# Designing a minibinder for a Prosthecobacter hydrolase

The target is a putative HAD superfamily hydrolase from Prosthecobacter, possibly a single domain of it: MSRPLISFDAAGTLIQVSQPVGRTYAEFAARHGIQVDETALKRAFKSLWGQIPPPHRPEGVKADDDERSWWQQLAARVFETALGTAIPREVFEPLFDGLYRHFAQPEAWIVFDDVKPVLDDLAQDHALCVLSNFDRRLLQILEGHEMTSYFSHVILSSEVGAAKPHPRMFDTALRLMEATPEESWHVGDDDHCDIQGARVLGWKAFAVSRPEQSLWHLLEKVREK

The starting binder has 63 residues: MSDDEKLSNEDIARFVMEYYPDEARRPGESDDDYIARGAKVLMKRNGMTEEEAREALREALSE

The two are predicted to dock like this:
């Protein structure tokens, strides 16, 4: 029996880093003898996130390394941009391993205050999924925050082989959740990846921009006629 | 009105041109060839007729 679908992005929508990414990068760099400005790291990360092409693979082909190498490339470029020079490989590899493992921990993330109460309500009469440009580390993050039971599926770009706004992500969600675009919401904080990506395919979309537009506002919108 | 309004055919075409990596313009591809290729995508995914899809792409390119 099909319920209307609500699909959720993760980072920026359900969860956020427990401290700024630039601070975490700077702290790990310092453990390896590298001094780097956390504000420069923040700016570099934000800039490069939009510039490095997301991994793209033929349909059905999964990444052998859960796209770890893509994250490693991103992090290397973030440090190089912030420092003005590349970190030597023998220093960078253990530095990155530490960062990669850190961001797999539930404690590296916090759940926004509005998430669980709104999901508790919506789960009563909607089918819910996660649809995120993320890798399998998200699975243990959600489990550690006791959020896994809300979602019938957690759909990850690292497993799909394409990232939002690529239509394969949205098509995968519709197929797994047995839903149609017209009855489906996608909820996220990124205008291009989430909002326009969903709307181009005929979904409804809800933009999260806290505090002005929170999941409480989503709940009001869904309950309107 | 952001989330409630349906996108125009031109808006959809512009988004596909900009954000769908498989449908990005190829090196040296003419406008006519790009439009023909993009129209197939819009017909398949968005239910446009061939005429609608080609017009949407021409409008998006002329901006």
């Amino acid at each position: 029996m099909s319920r209307p679908l609500i699909s959720f992005d993760a980072a920026g929508t359900l969860i956020q880093v427990s401290q700024p990414v630039g601070r975490t990068y700077a702290e790990f760099a310092a453990r390896h003898g590298i001094q780097v400005d956390e504000t420069a790291l923040k700016r570099a990360f934000k800039s490069l996130w939009g510039q490095i092409p997301p991994p793209h693979r033929p349909e059905g082909v999964k990444a052998d390394d859960d796209e770890r190498s893509w994250w490693q490339q991103l992090a290397a470029r973030v440090f190089e941009t912030a420092l003005g020079t590349a970190i030597p490989r023998e220093v960078f590899e253990p530095l990155f391993d530490g960062l990669y493992r850190h961001f797999a921990q539930p404690e590296a993330w916090i759940v926004f205050d509005d998430v669980k109460p709104v999901l508790d309500d919506l789960a009563q009469d909607h089918a819910l999924c996660v649809l995120s440009n993320f890798d399998r580390r998200l699975l243990q993050i959600l489990e550690g925050h006791e959020m896994t039971s809300y979602f019938s599926h957690v759909i990850l770009s690292s497993e799909v082989g394409a990232a939002k706004p690529h239509p394969r992500m949205f098509d995968t969600a519709l197929r797994l959740m047995e839903a149609t675009p017209e009855e489906s919401w996608h909820v996220g904080d990124d205008d291009h990846c989430d909002i326009q990506g969903a709307r181009v395919l005929g979904w409804k979309a809800f933009a999260v921009s806290r505090p002005e537009q929170s999941l409480w506002h989503l709940l009001e919108k869904v309950r309107e006629k | 009105m952001s989330d409630d309004e349906k996108l125009s055919n031109e808006d959809i075409a512009r988004f596909v041109m900009e954000y769908y990596p498989d449908e990005a313009r190829r090196p040296g591809e003419s406008d006519d060839d790009y439009i023909a290729r993009g129209a197939k995508v819009l017909m398949k995914r968005n239910g446009m007729t061939e005429e609608e899809a080609r017009e949407a792409l021409r409008e998006a390119l002329s901006e």

The binder initially sits against two neighboring parts of the target: the stretch from Pro165 to Asp171, and a helix carrying His192, Gln196, Gly197, Arg199 and Val200. Binder Leu7, Phe15, Tyr19 and Tyr20 provide much of the packing, while binder Asp22 hydrogen-bonds to target His56 and His166.

All structures and binding outcomes here are computed, not measured. Each step mutates the working design, meaning the best so far, and is compared with it.

## Step 1: Position 20

Does Tyr20Trp leave binding unchanged?

Result: No, predicted binding goes up. In this binder loop, tyrosine packs only against target Pro167. Tryptophan keeps that contact, reaches target Val200 and Leu201, and hydrogen-bonds to the backbone of Pro165. Its larger ring and NH donor probably suit this nonpolar patch, outweighing the lost packing of binder Arg45 on Pro167. Trp20 joins the working design.

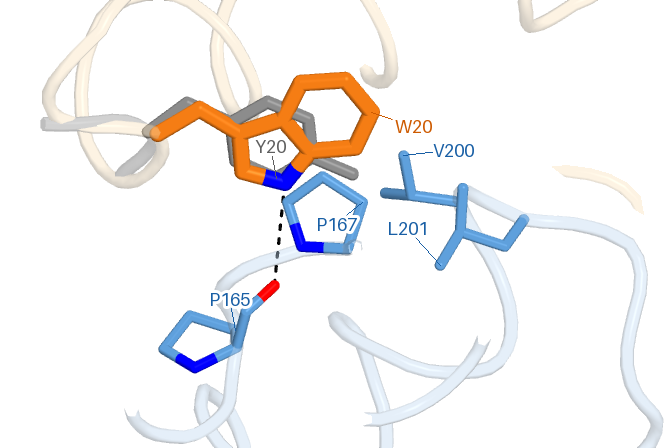
Tyr20Trp beside target Pro165, Pro167, Val200 and Leu201, with the old side chain gray, the new one orange and target residues blue. Each close-up shows one of several predicted models, with close polar atoms joined by dashes; some don't hold up in repeat predictions, and the text doesn't count them.

## Step 2: Positions 19 and 22

Do Tyr19Ser and Asp22Glu together help, hurt or make no difference?

Result: They help, by prediction. Ser19, in the binder's first helix, gives up tyrosine's packing on target Pro165 and His192 but still hydrogen-bonds to His192. The longer Glu22 keeps the loop's hydrogen bonds to target His56 and His166 and adds packing on His166. Binder Trp20 slips off target Val200. Extra reach at position 22 may contribute, but neither mutation is tested alone. Both carry forward.

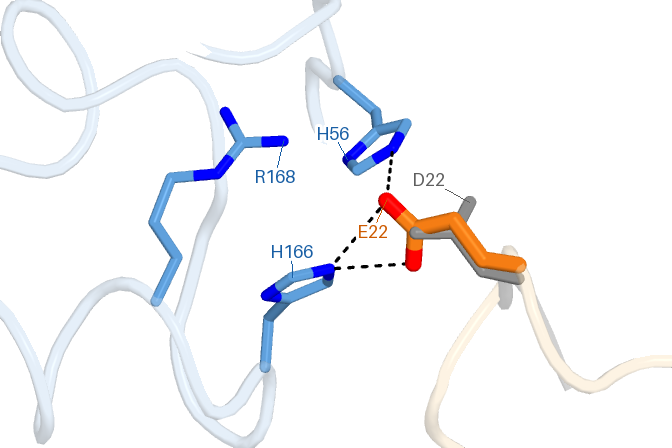
Asp22Glu with target His56, His166 and Arg168.

## Step 3: Positions 2, 3, 18 and 38

Are Ser2Ala, Asp3Tyr, Glu18His and Gly38Val worth making?

Result: Probably, yes; a gain in binding is predicted. Ser2 has no stable contact, whereas Ala2 nestles against target Trp185, Phe206 and Lys221. Tyr3 trades aspartate's salt bridge to Lys221 for packing on target Ile195, Arg199 and Ala205.

Binder Tyr3 and Met1 also form backbone hydrogen bonds with the backbones of target Ala205 and Ala207, respectively, pairing one strand with another. Binder Asp4 now rests on target Lys204, and Trp20 regains Val200. His18 and Val38 make no lasting target contact. The strand pairing is a likely explanation, though no single mutation can take credit. All four stay.

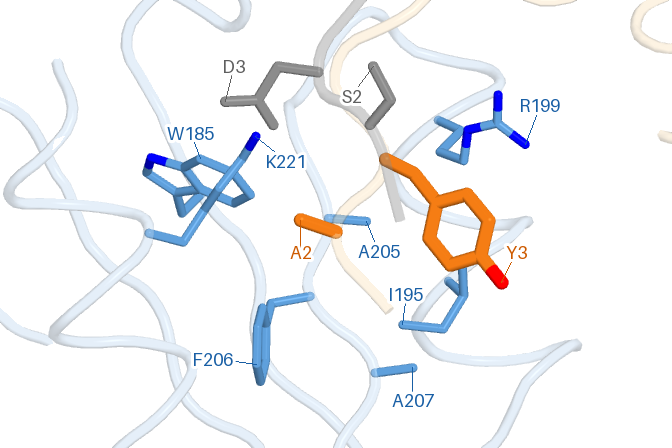
Asp3Tyr and Ser2Ala near target Trp185, Ile195, Arg199, Ala205, Phe206 and Lys221, with the old binder laid onto the new pose.

## Step 4: Positions 5 and 22

What is the verdict on Glu5Asp with Glu22Arg: a help, a hindrance or neither?

Result: A large predicted hindrance. Asp5 preserves a backbone hydrogen bond to target Arg199. Arg22 abandons both target histidines for a salt bridge with target Glu59, and its positive charge lies near target Arg168. Binder Trp20 also loses its bond to target Pro165. The charge reversal is the likelier cause. The working design stays as it is.

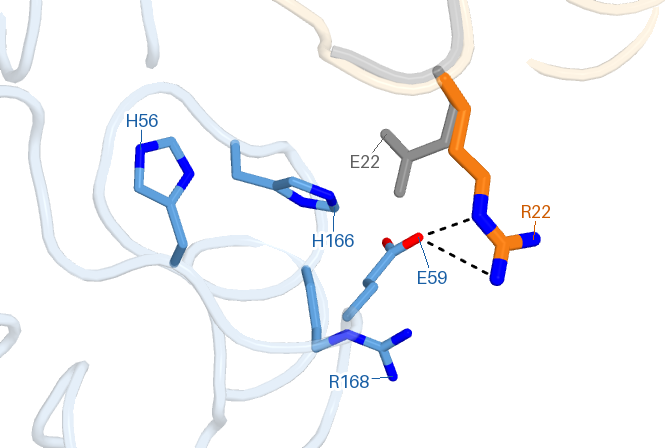
Glu22Arg among target His56, Glu59, His166 and Arg168.

## Step 5: Positions 2 and 22

Say we introduce Ala2Pro and Glu22Arg. Gain, loss or no real change?

Result: A large predicted loss. The binder cannot be placed reliably, so its new contacts are unknown. Proline restricts the backbone and could distort the binder strand beside target Trp185 and Phe206, while arginine removes the acidic partner of target His56 and His166. Neither is kept.

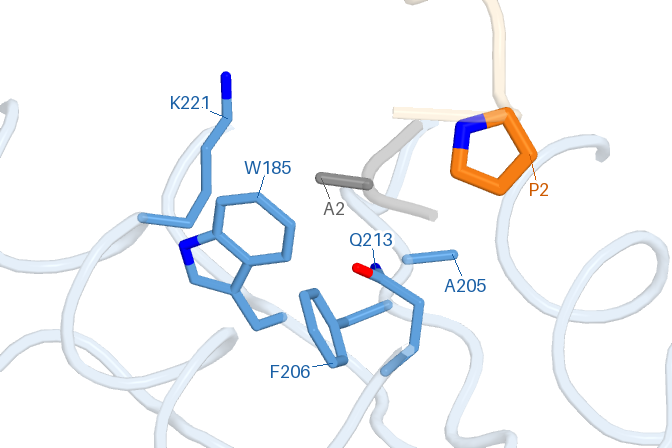
Ala2Pro laid onto the earlier design's pose, near target Trp185, Phe206 and Lys221.

## Step 6: Positions 2, 5, 22 and 45

Do Ala2Arg, Glu5Leu, Glu22Val and Arg45Gln leave binding unchanged?

Result: No, predicted binding drops sharply, again without a trustworthy pose. Arg2 brings bulk and positive charge to a position beside target Lys221, and Leu5 removes an acid near target Arg199. Val22 has no side-chain hydrogen-bonding group, and Gln45 cannot keep the second helix's salt bridge to target Asp171. Any of these could matter, and all are dropped.

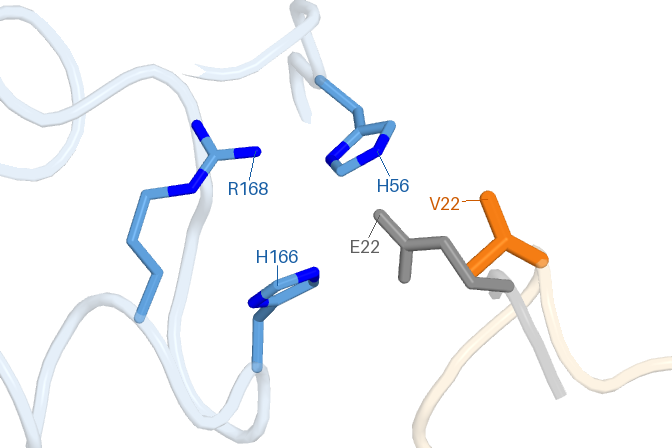
Glu22Val laid onto the earlier design's pose, near target His56, His166 and Arg168.

## Step 7: Positions 1, 3, 5 and 19

How do Met1Leu, Tyr3Phe, Glu5Asn and Ser19Asp rate: helpful, harmful or neutral?

Result: Very harmful, by prediction. Leu1 and Phe3 lose the backbone pairing with target Ala207 and Ala205, although Phe3 packs on Ala205 and Phe206. Asn5 only grazes target Arg199, and binder Ala2 and Asp4 lose packing. Asp19 engages target Pro165 and His192, which Ser19 now merely brushes, but that apparently cannot offset the loosened strand. The set is discarded.

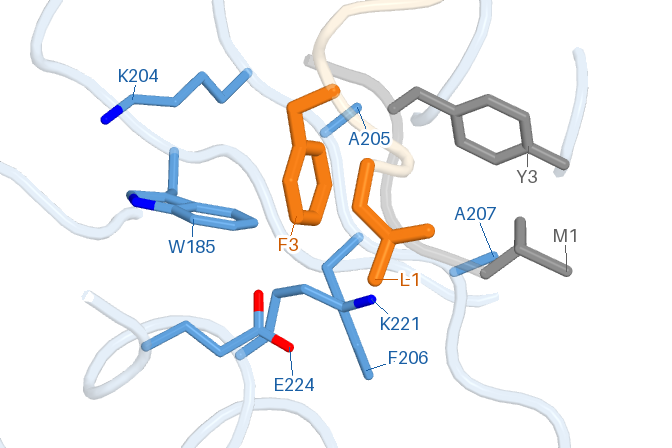
Tyr3Phe and Met1Leu near target Trp185, Ala205, Phe206, Ala207, Lys221 and Glu224.

## Step 8: Positions 3, 7, 15 and 19

Is it worth combining Tyr3His, Leu7Ile, Phe15Tyr and Ser19Glu?

Result: Probably not; binding is predicted to fall steeply. Tyr15 keeps phenylalanine's packing and adds hydrogen bonds to the backbones of target His192 and Gly197, while Glu19 also bonds to His192. However, His3 loses the strand pairing and scarcely meets target Arg199, and Ile7 loses leucine's packing on Arg199 and Val200. Binder Met1 and Ala2 also shed contacts. These losses seem to outweigh the new bonds, and nothing carries forward.

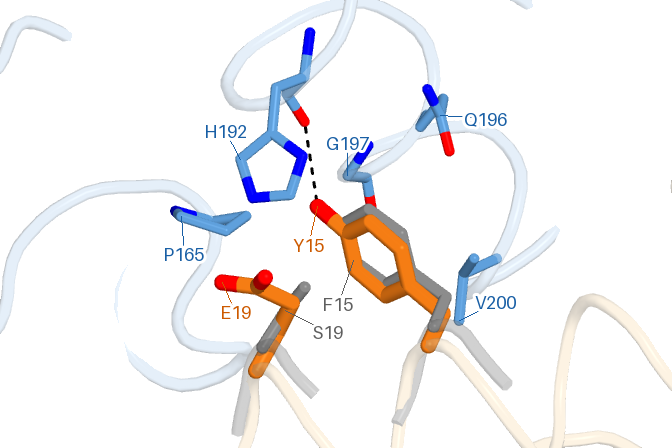
Phe15Tyr and Ser19Glu with target Pro165, His192, Gln196, Gly197 and Val200.

## Step 9: Positions 9 and 44

Are Asn9Pro and Lys44Glu a help, a hindrance or neither?

Result: A predicted help. These positions lie in the binder's first and second helices, and neither holds a steady target contact before or after. Binder Met1 gains a backbone hydrogen bond to target Gln213, but local contacts do not explain the improvement. Proline near the start of a helix might steady the fold. Both enter the working design.

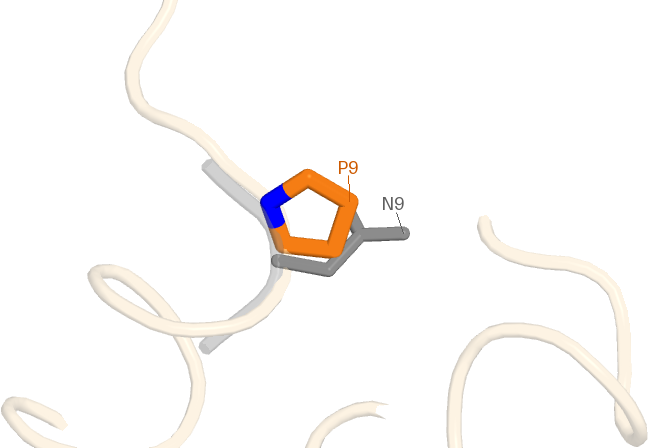
Asn9Pro, with no target residue close enough to be drawn.

## Step 10: Position 7

Suppose we make Leu7Tyr. Does binding gain, lose or hold steady?

Result: It loses heavily in the prediction. Tyrosine retains this loop's packing on target Arg199 and Val200 and adds Gln196. Yet binder Met1 loses its bonds to target Ala207 and Gln213, and Ala2 leaves target Trp185. Leucine's shape may be what lets the nearby strand settle, which also fits the isoleucine variant. Leu7 stays.

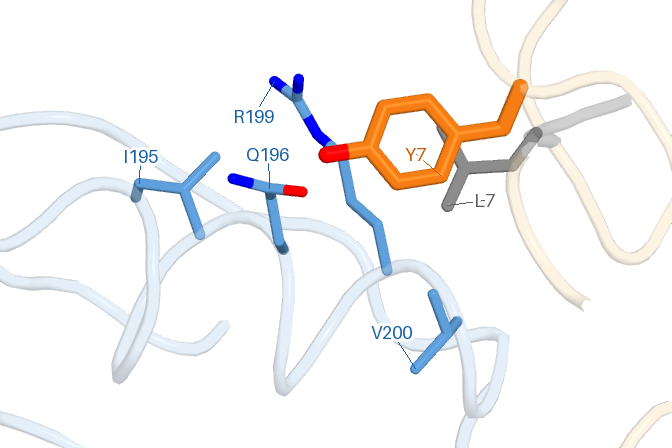
Leu7Tyr against target Ile195, Gln196, Arg199 and Val200.

## Step 11: Position 15

Does Phe15Met leave binding unchanged?

Result: No, predicted binding goes far down. From the first helix, methionine still packs on target Pro165, His192, Gln196 and Val200, but misses Gly197. A flat ring probably covers the surface over this glycine better than a flexible chain does. Binder Ser19 and Pro21 gain contacts, while Met1 and Ala2 lose part of their hold on the target. Phe15 is retained.

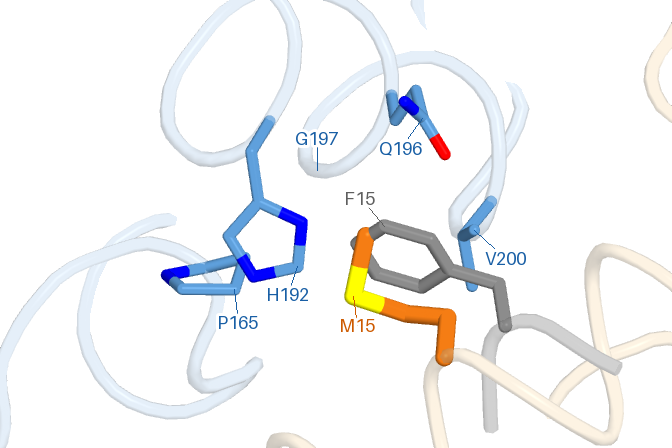
Phe15Met with target Pro165, His192, Gln196, Gly197 and Val200.

## Step 12: Positions 2, 12, 15 and 16

Do Ala2Leu, Ile12Val, Phe15Met and Val16Leu help, hurt or do neither?

Result: They are predicted to hurt considerably. Leu2 keeps target Trp185 but loses Phe206 and Lys221. The shorter Val12 pulls back from target Val200, which Leu16, like valine before it, hardly reaches. Met15 again misses target Gly197. Binder Glu22 gains a salt bridge to target Arg168, but Asp4 loses its bridge to Lys221. Since Phe15Met is costly alone, the other mutations cannot be judged here. None is adopted.

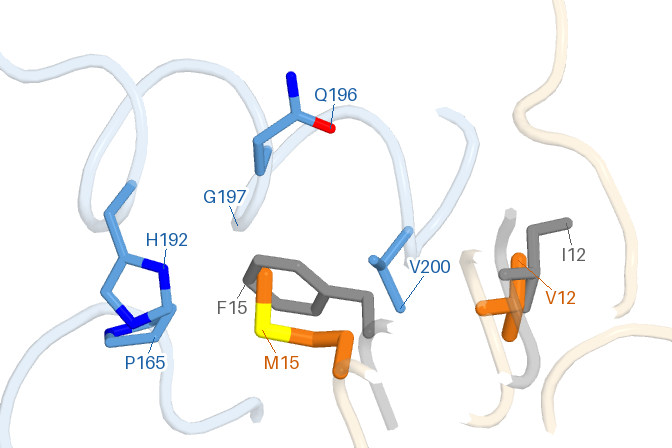
Phe15Met and Ile12Val near target Pro165, His192, Gln196, Gly197 and Val200.

## Step 13: Position 22

Is Glu22Lys worth making?

Result: Probably not; a large fall in binding is predicted. Like arginine, lysine leaves target His56 and His166 for a salt bridge with target Glu59. This single mutation suggests that the new bridge is a poor substitute for an acid bonded to the histidines. Glu22 stays.

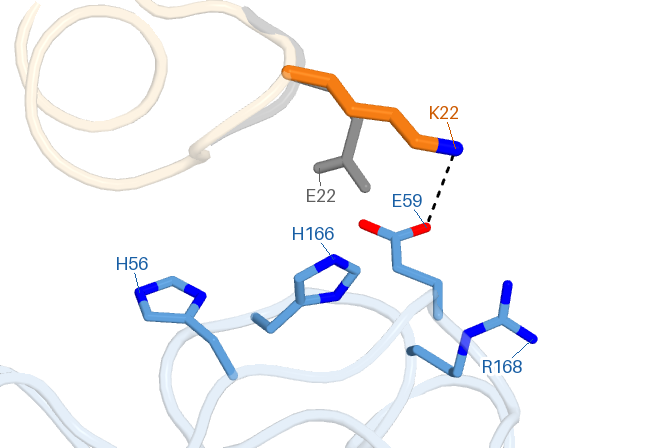
Glu22Lys among target His56, Glu59, His166 and Arg168.

## Step 14: Positions 5 and 22

What is the verdict on Glu5Asp with Glu22Thr?

Result: A major hindrance, by prediction. Asp5 exchanges a backbone hydrogen bond for a salt bridge with target Arg199. The short, neutral Thr22 holds no stable contact, and neighboring Pro21 comes off target His166. Losing the histidine contacts may therefore be costly even without a charge reversal, though Asp5 is not tested alone. Neither is kept.

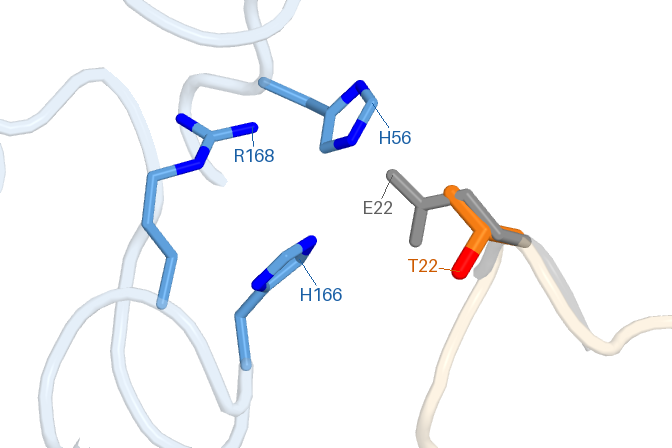
Thr22 replacing Glu22 near target His56, His166 and Arg168.

## Step 15: Positions 3 and 20

Say we introduce Tyr3Phe and Trp20Tyr. Gain, loss or no real change?

Result: A large predicted loss. Phe3 packs on target Ile195 and makes a backbone hydrogen bond to Arg199, but no longer pairs with Ala205. Binder Met1 and Ala2 lose contacts too. Tyr20 touches only target Pro167, as does binder Arg45 once more. This reverses step 1 while disturbing the strand, so both mutations may contribute. Both are dropped.

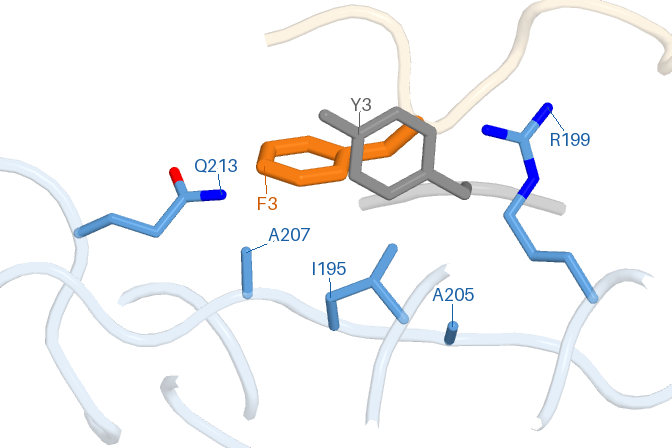
Tyr3Phe near target Ile195, Arg199, Ala205, Ala207 and Gln213.

## Step 16: Position 19

Does Ser19Ala leave binding unchanged?

Result: No, predicted binding goes down. Serine and alanine both only skim target Pro165 and His192, so the contacts do not explain the decline. Ser19 stays.

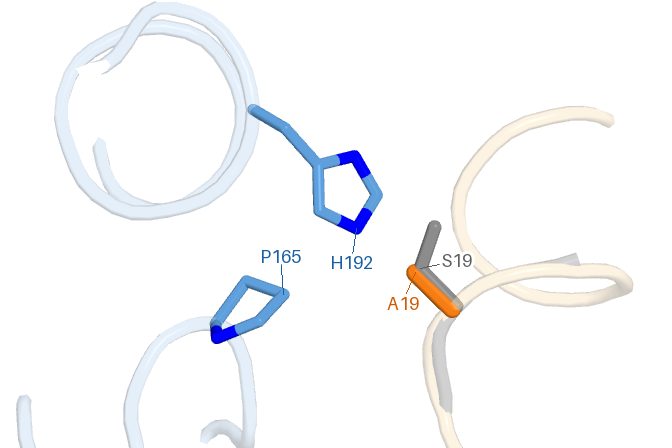
Ser19Ala beside target Pro165 and His192.

## The final design

The best design is the one from step 9, with a confidently modelled interface and far better predicted binding than the start. It carries Ser2Ala, Asp3Tyr, Asn9Pro, Glu18His, Tyr19Ser, Tyr20Trp, Asp22Glu, Gly38Val and Lys44Glu.

Final sequence: MAYDEKLSPEDIARFVMHSWPEEARRPGESDDDYIARVAKVLMERNGMTEEEAREALREALSE

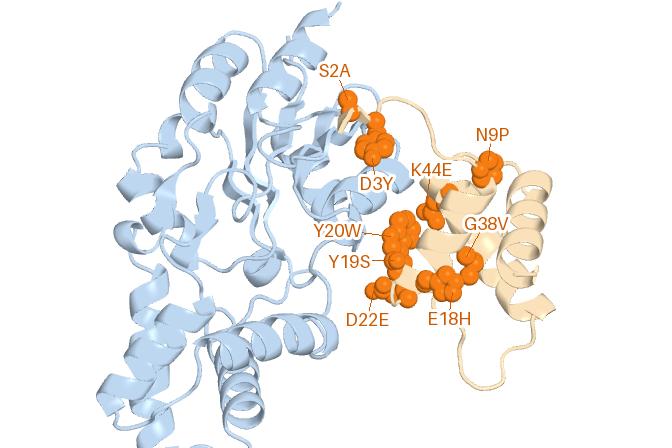
The whole final complex, with the target pale blue, the binder pale orange and side chains that differ from the start as orange spheres.

## What this target wants from a binder

The predictions favor an N-terminal binder strand paired with target Ala205 and Ala207. The best version has Met1, a small Ala2 against target Trp185 and Phe206, and Tyr3 against Ile195 and Arg199, although these preferences come from combined mutations.

Around target Val200, they favor nonpolar side chains of particular shapes: binder Leu7 and Ile12, the Phe15 ring over target Gly197, and Trp20 spanning target Pro167 to Leu201 while bonding to Pro165. At binder position 22, they favor an acid, with glutamate reaching target His56 and His166. Serine is preferred to alanine at position 19. The best design also keeps salt bridges from binder Asp4 to target Lys221 and from binder Arg45 to target Asp171.

The predictions argue against positive charge at position 22, tyrosine at 7, methionine at 15, and changes that unseat the strand. A new local contact can accompany weaker predicted binding when contacts elsewhere give way.